Binder variants against NusB

Our target was NusB, a bacterial protein that helps transcription continue through termination signals. The site was a largely helical surface, where aromatic and aliphatic side chains sat among polar ones, bordered by loops carrying several charges.

The target's sequence was: MGASVKPAARRNARQFALQAIYSWQITKENVATIEEQFLTSGKYDEEEHRAAEPALAAPETDVSYFRDLLAGVVLNHNELDSKLRPFVSRPMQDLDMMELALLRLAMYEMTRREDVPYKVVINEAIELAKVFAAEDSHKFVNGVLDKAAPHVRKKA

We started from a minibinder of 79 residues: ESRKKKFFKLMEKILKELKEYKEIQRALIQGFFEVFLEASFEDVEKFYYKNIYSKFKDEEDKKILEKVLEEIKEFYESN

Predicted complex (target, then binder):
């Protein structure tokens, strides 16, 4: 079942997953609570006579991909951190929370989403860093992921 | 520039101080990603009252939300 996936719908899923992962890192709530928060935030609009929509449906979003990314990062974060650590020059707990979320998301895609070329994973992480992270964070994220990619996509 | 980094550090500080106010915390996290990254304080203030503050009826919650908005305002005035 290898039908092509709409890039914009996956891009939206990555953006919401980044937000959800960041939320999890700060609040320490379980993944089910955070997922529900993002999926059920809409309200019925009485004046427009429309049913409330989940927040993720308001722009076109690949909800299945969002769920996979969020749960995958949360449940596997120790493994993801372990794979990132050799390429980060300081302790993982010293990273900005947004940079950590970006690296975790990208490492999850690199290791568990072989349907996404590693070059796409890196480029999408860089673009998210430009929007959501501090100035120059995208250079840091790029450097870490470029070094890590041969070690996780060349594995046998 | 470092303005974005300073803003995120302020937001992380605020969110950690509010860990006992989970509903406020959740509302602020969504707002940070939808408005606070690219908006003037005037746009942030309008969004805040319309979409965050309006969800809370408890007077203690309202006081907390007003204090948070003042911290954000001070950030915009200093940066």
């Amino acid at each position: 079942m290898g039908a092509s996936v709409k890039p914009a719908a996956r891009r939206n899923a990555r953006q919401f997953a980044l937000q959800a992962i960041y939320s999890w890192q700060i609040t320490k709530e379980n993944v089910a609570t955070i997922e529900e928060q993002f999926l059920t935030s809409g309200k019925y609009d009485e004046e427009e006579h429309r049913a409330a929509e989940p927040a993720l449906a308001a722009p076109e979003t690949d909800v299945s991909y969002f769920r996979d990314l969020l749960a995958g990062v949360v449940l596997n974060h120790n493994e993801l951190d372990s794979k990132l650590r050799p390429f980060v020059s300081r302790p993982m707990q010293d990273l900005d929370m947004m940079e950590l979320a970006l690296l975790r998301l990208a490492m999850y895609e690199m290791t568990r989403r072989e349907d996404v070329p590693y070059k796409v994973v890196i480029n999408e992480a860089i673009e998210l860093a430009k929007v959501f992270a501090a100035e120059d964070s995208h250079k840091f994220v790029n450097g870490v992921l470029d070094k890590a990619a041969p070690h996780v996509r060349k594995k046998a | 520039e470092s303005r974005k980094k300073k803003f995120f550090k302020l937001m992380e500080k605020i969110l950690k101080e509010l860990k006992e106010y989970k509903e406020i915390q959740r509302a602020l996290i969504q707002g940070f990603f939808e408005v606070f990254l690219e908006a003037s304080f005037e746009d942030v203030e309008k969004f805040y009252y319309k979409n965050i503050y309006s969800k809370f009826k408890d007077e203690e919650d309202k006081k907390i939300l007003e204090k948070v908005l003042e911290e954000i305002k001070e950030f915009y005035e200093s940066n």

Every structure and binding outcome here came from computation rather than experiment. In each round, a script mutated the best design so far, which I will call the template.

We began with D43E, in the binder's third helix, where the aspartate had no lasting contact with NusB. With this mutation, predicted affinity stayed about where it was, and the template was retained. The variant could not be placed reliably on the target, but a similar acid away from the interface would be expected to matter little.

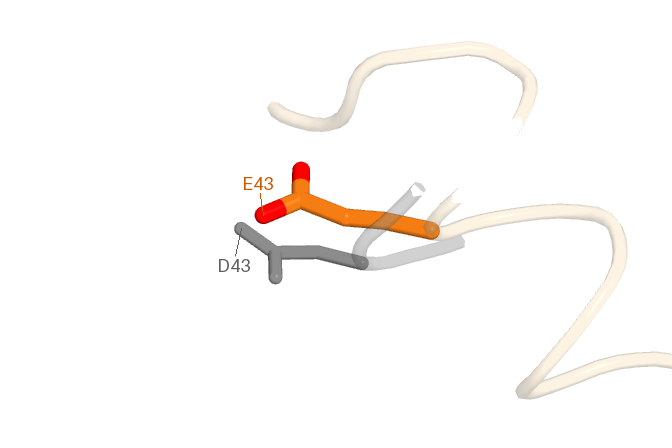
D43E is shown with the old side chain gray and the new one orange; target residues, blue in these close-ups, were too distant to draw. Dashes in these pictures mark polar contacts in a single prediction; the text counts only contacts that most of the models share.

Round two tried F33Y, at a binder loop residue that rested against the target's Q19, Y22, M98 and F132. The prediction classed it as affinity-reducing, and it was dropped. No dependable structure emerged, so I can only suggest that the added hydroxyl suited this mostly nonpolar patch poorly.

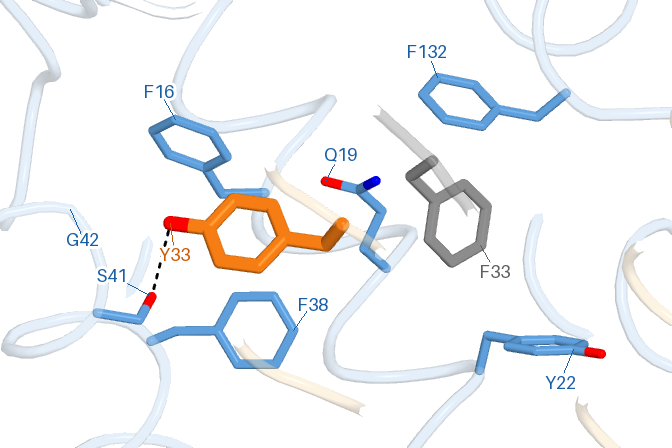
F33Y is shown among target residues including Q19, Y22, F38 and F132.

Round three paired Q25H, in the second helix, with Q30G, in the following loop. The binder's Q25 lay against target T27, while Q30 only grazed target Q37 and S41. In the model, the binder appeared to bind about as tightly as before, and neither mutation was kept. H25 still met T27 and hydrogen-bonded to target S23, G30 brushed target Q19, and a shift brought binder K16 and K19 against target I26 and T27, respectively. These extra contacts brought no evident benefit.

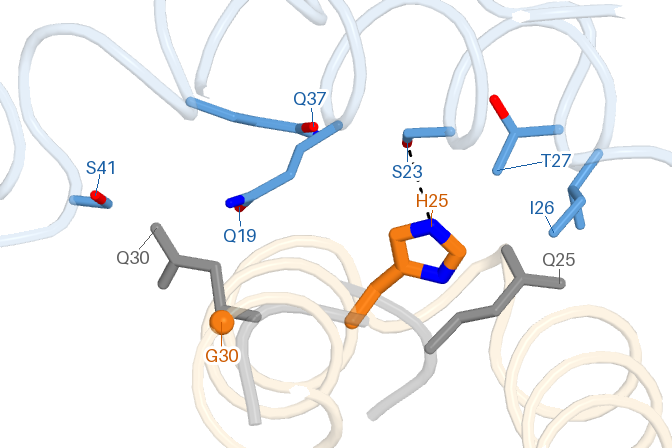
Q25H and Q30G are shown with target Q19, S23, I26, T27, Q37 and S41.

Round four combined E1R, at the binder's amino terminus, with F47Y, in its third helix. E1 had skimmed target E135, and F47 had no regular partner. For this variant, predicted binding improved, and it became the template. The binder shifted, R1 formed a backbone hydrogen bond with E135, and Y47 made no consistent contact. Replacing a negative charge near a glutamate looked helpful, but this round alone could not assign the credit.

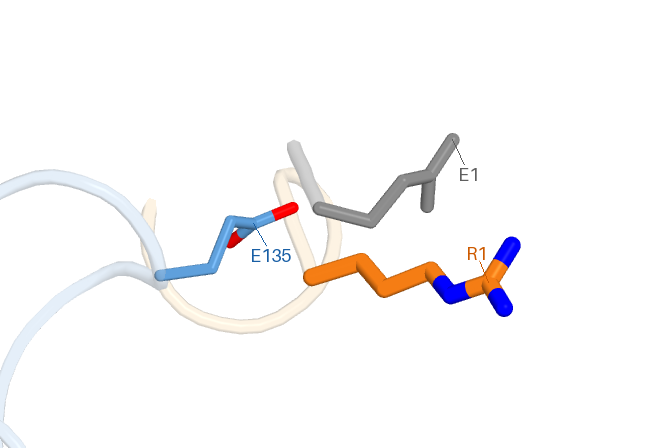
E1R is shown beside target E135.

Round five made the reverse mutation, R1E, at the residue bonded to target E135. Benchmarked against the template, it ranked about equally for predicted binding, so R1 stayed. The binder moved, and E1 found no stable partner. Since this variant differed from the start only by F47Y, the tyrosine probably accounted for the previous gain, although its contacts did not explain how.

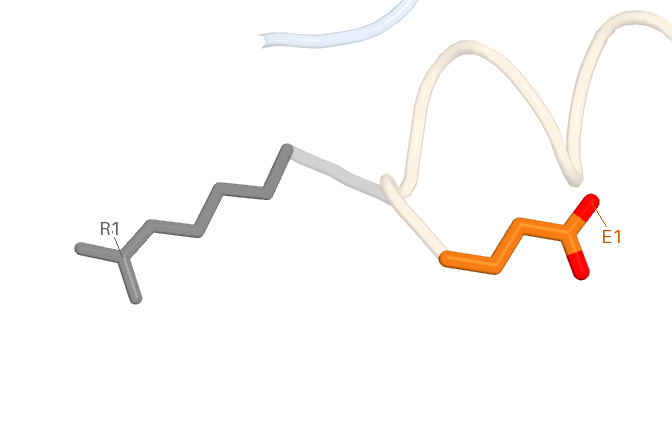
R1E is shown with the old binder laid onto the new pose and no target residue near enough to draw.

Round six brought together E12L, in the first helix, and F33L. The binder's E12 lay against target Y22, I26 and M97, and its F33 against target Q19, Y22, M98 and F132. The variant showed far poorer predicted binding and was discarded. Its placement was uncertain, and losing either the carboxylate or the aromatic ring could have been responsible.

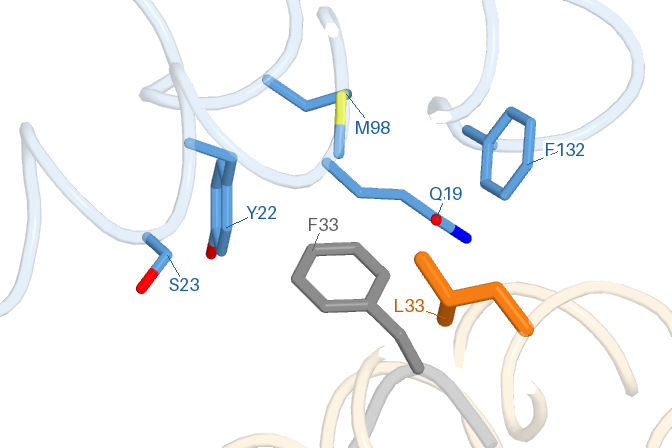
F33L is shown with target Q19, Y22, S23, M98 and F132.

Round seven tested K4E, at a first-helix lysine that lightly touched target K130, V131, A133 and A134. With K4E, computed affinity fell, so the lysine remained. There was no trustworthy structure to inspect, but a glutamate here may have been repelled by the target's nearby E135.

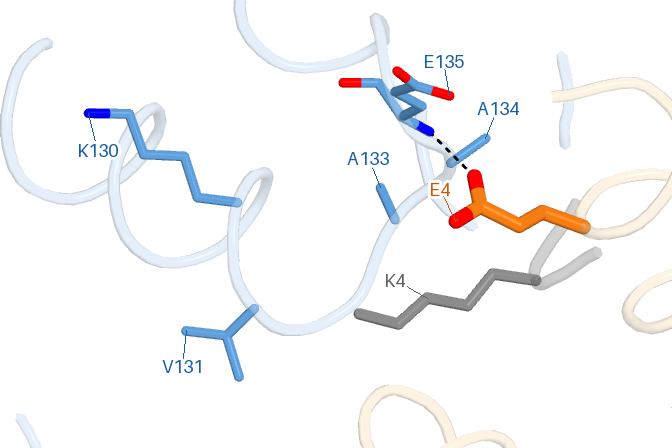
K4E is shown with target K130, V131, A133, A134 and E135.

Round eight coupled S2N, near the terminus and without a steady contact, with F33Q, at the ring that met target Q19, Y22, M98 and F132. The computed verdict was affinity-reducing, and both were set aside. The complex was not modelled with confidence. S2N may have contributed, but every variant replacing F33 had now fared worse, suggesting that this patch preferred a plain aromatic ring.

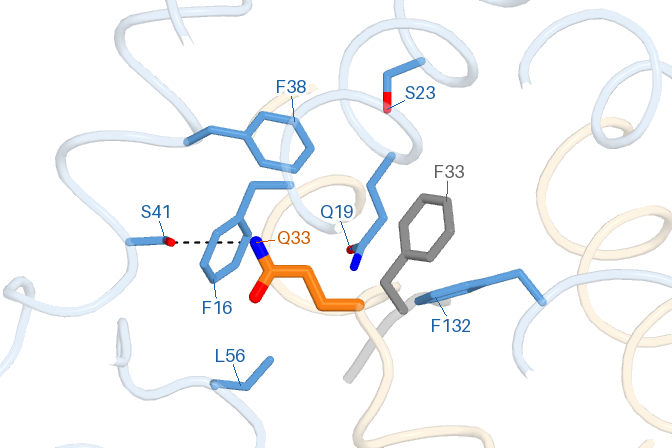
F33Q is shown among target residues including F16, Q19, F38 and F132.

Round nine introduced K5Y in the first helix, where the lysine touched target D96 and A134 and formed a salt bridge with the former. With K5Y, the modelled binder appeared to bind more tightly, and this became the template. Y5 lay against target A133 and A134. As the binder shifted, its F8 and M11 engaged target Y22, F8 also through a backbone hydrogen bond, while its F33 lost touch with that residue. A broad ring over two small alanines, together with this repacking, probably outweighed the lost salt bridge.

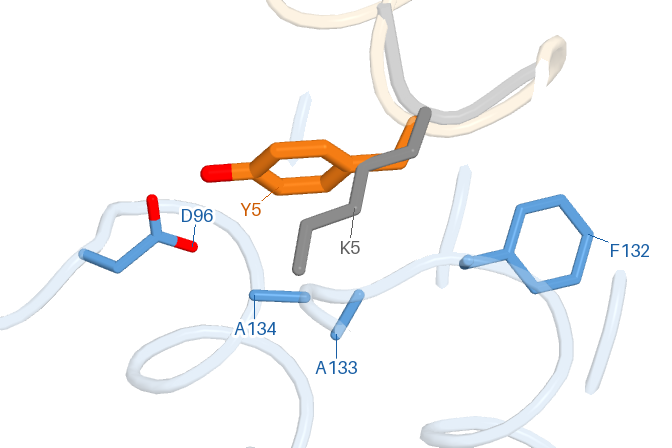
K5Y is shown with target D96, F132, A133 and A134, the old binder laid onto the new pose.

Round ten joined Y5K, at the ring covering those alanines, with E34S, at a binder loop residue that touched target S41 and hydrogen-bonded to the backbone of G42. For this variant, binding was predicted to deteriorate, and the template stood. K5 still reached both alanines, but S34 had no lasting partner, and in the shifted complex binder F8 no longer leaned on target Y22. Undoing K5Y plausibly contributed, though the share due to E34S was unknown.

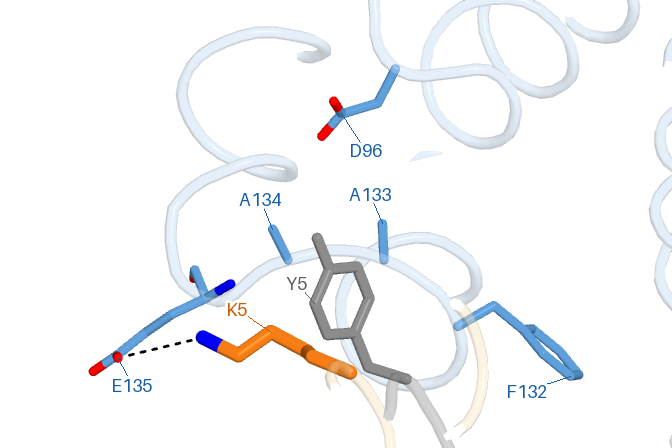
Y5K is shown with target D96, F132, A133, A134 and E135.

Round eleven took E12L alone. The binder's glutamate hydrogen-bonded to target Y22 and touched I26 and M97, while sitting near the like charge of target D96. Against the template, the variant ranked far lower for predicted binding and was rejected. It gave no reliable structure, but leucine cannot accept a side-chain hydrogen bond from tyrosine, and that loss probably outweighed any relief from repulsion. E12L might therefore have sufficed to explain round six.

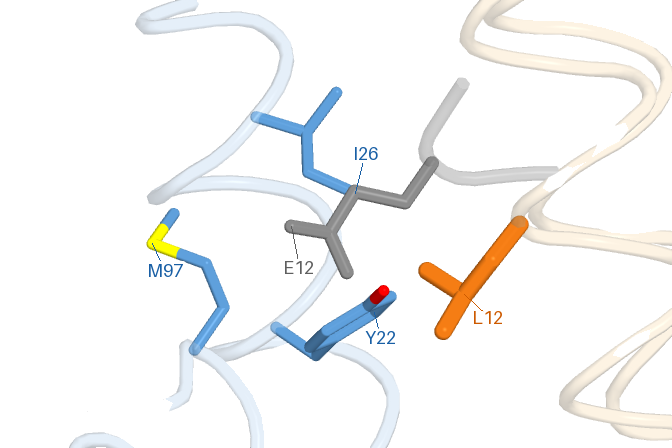
E12L is shown with target Y22, I26 and M97.

Round twelve combined K9H and K22M. In the binder's first helix, K9 formed a salt bridge with target D96; in its second, K22 hydrogen-bonded to the backbone of target T27. The variant showed much poorer computed binding, and both lysines stayed. Its position on NusB was unresolved. Mostly neutral histidine and nonpolar methionine would be poor substitutes in those interactions, but I cannot divide the blame.

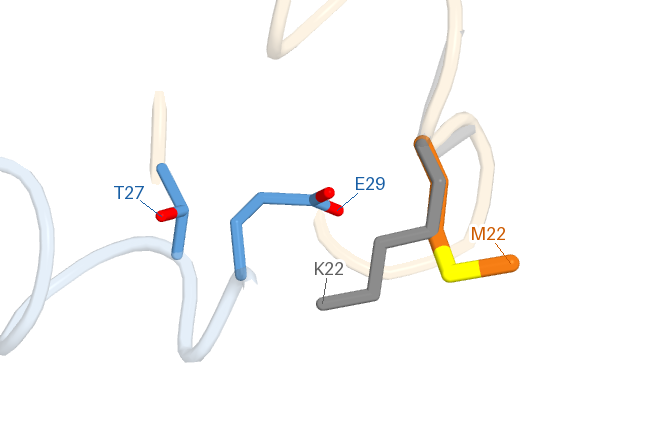
K22M is shown with target T27 and E29, the variant laid onto the earlier design's pose.

Round thirteen tried R26K, at a second-helix arginine salt-bridged to target E29, with E34L, at the glutamate contacting target S41 and G42. With these mutations, predicted affinity fell, and neither was carried forward. K26 still touched E29 and L34 still touched S41, but the salt bridge and the hydrogen bond to G42 were gone. The binder also shifted, breaking the bond from its K22 to target T27. Simple contact apparently could not replace these polar interactions.

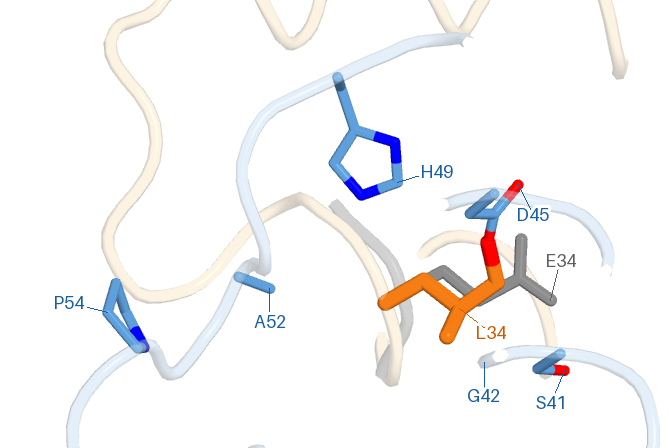
E34L is shown among target residues including S41, G42, D45 and H49.

Round fourteen returned to D43E, where the binder's aspartate still had no regular partner. The prediction was essentially affinity-neutral, leaving the template unchanged. E43 likewise stayed out of steady contact. Elsewhere, binder S2 hydrogen-bonded to the backbone of target V131 and binder Y5 reached target F132, while binder M11 left target Y22, with no apparent net effect.

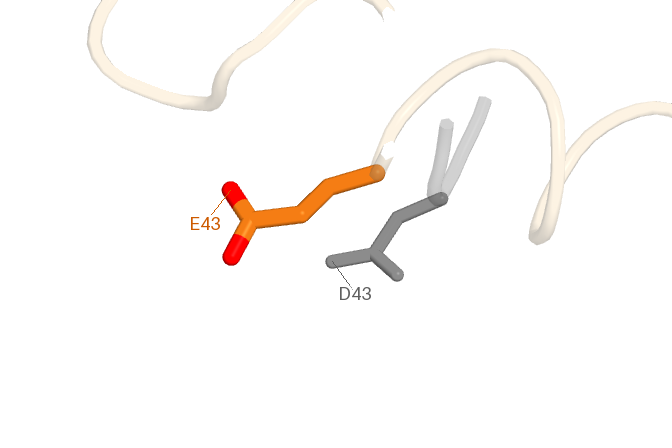
D43E is shown with no target residue close enough to draw.

Round fifteen tested F32N, at a binder loop phenylalanine that made no persistent contact with NusB. With F32N, the modelled binder appeared to bind far more tightly, giving us a new template. N32 touched target S41 and hydrogen-bonded to the backbone of target L56. The binder resettled, bringing its F8, E12 and L15 against target Q19, Y22 and T27, respectively, while its M11 left target Y22 and its F33 left target F38. The new bond may have helped, as may removing a bulky ring that hindered the loop's fit.

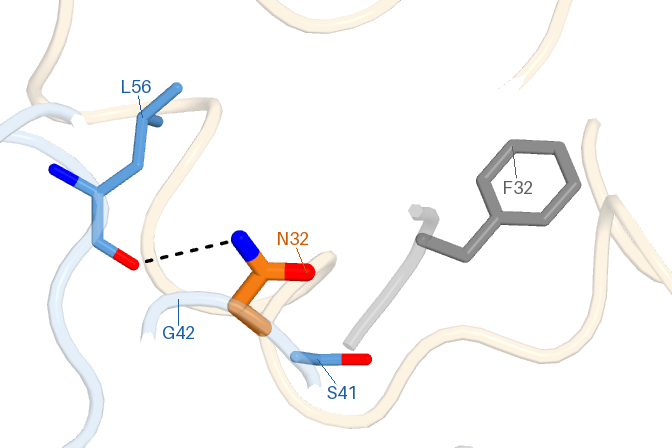
F32N is shown with target S41, G42 and L56, the old binder laid onto the new pose.

Round sixteen made Y5I, where the binder's tyrosine now covered target F132, A133 and A134. For this variant, binding was predicted to deteriorate sharply, so Y5 was kept. I5 reached the alanines but not F132, and binder N32 no longer rested on target S41. Since lysine had also done worse than tyrosine here, the position seemed to need the breadth of a ring, beyond hydrophobicity alone.

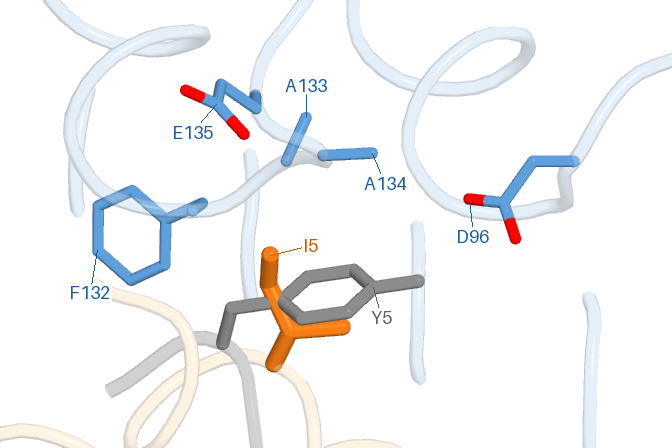
Y5I is shown with target D96, F132, A133, A134 and E135.

Round seventeen paired N32G and E34D in the binder's loop. N32 touched target S41 and bonded to the L56 backbone, while E34 now hydrogen-bonded to target Q15 and lay against target F132. Benchmarked against the template, the variant ranked higher for predicted binding and replaced it. G32 only brushed target Q19 and F38, while D34 hydrogen-bonded to Q19. Binder F33 gained a backbone hydrogen bond with Q19 and returned to target Y22, and binder K4 met target F132. In exchange, binder L15 left target T27, and binder I29 and G31 lost backbone bonds to target Q37 and S41. Smaller side chains may have let the loop settle around Q19, although neither mutation was tested alone. The asparagine's bond was dispensable here, suggesting that removing bulk had mattered in round fifteen.

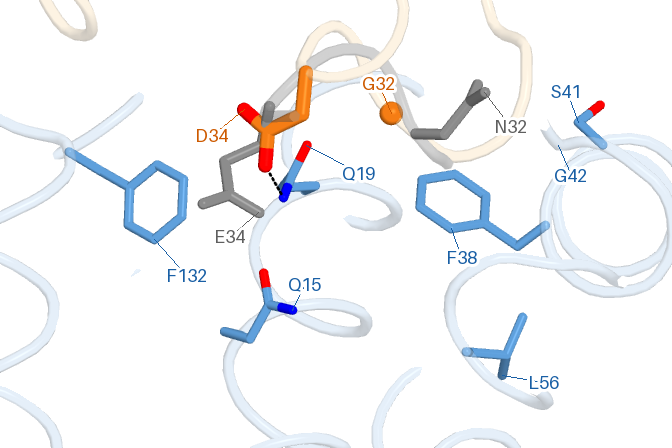
N32G and E34D are shown among target residues including Q15, Q19, F38, S41 and L56.

That design was the best overall. It carried E1R, K5Y, F32G, E34D and F47Y relative to the start, ranked far above it for predicted binding, and had a confidently modelled interface.

Its sequence was: RSRKYKFFKLMEKILKELKEYKEIQRALIQGGFDVFLEASFEDVEKYYYKNIYSKFKDEEDKKILEKVLEEIKEFYESN

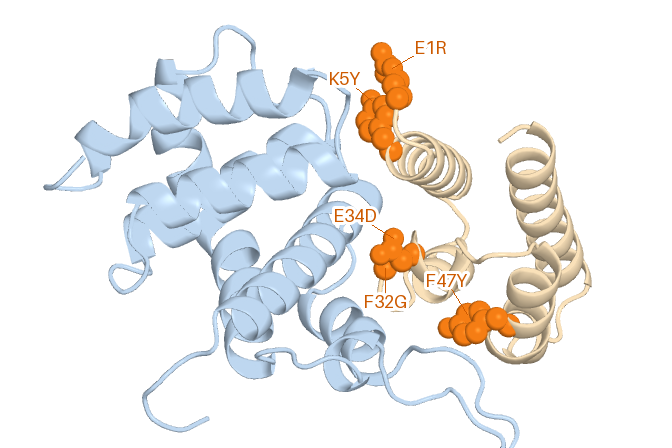
The final complex is shown with the target pale blue, the binder pale orange and the side chains that differ from the start as orange spheres.

So what did NusB want from a binder? Along the first helix, the predictions favored a broad aromatic ring at position 5, over target F132, A133 and A134, and a glutamate at 12 to hydrogen-bond with target Y22. In the loop, they favored phenylalanine at 33, flanked by a small residue at 32 and an acid at 34, with glycine and aspartate the best pair tried. Binder F8, L15 and I29 supplied nonpolar packing, though they were never varied.

Around that core, the predictions favored lysine at binder position 4 and tyrosine at 47, which ended up against target K43. They also supported keeping the salt bridges from binder K9 to target D96 and from binder R26 to target E29, although that evidence came from paired mutations. The binder substitutions at 1 and 43 made little difference. The choices they argued against were an acid at 4, isoleucine or lysine at 5, leucine at 12, a bulky ring at 32, and even one added hydroxyl on the ring at 33.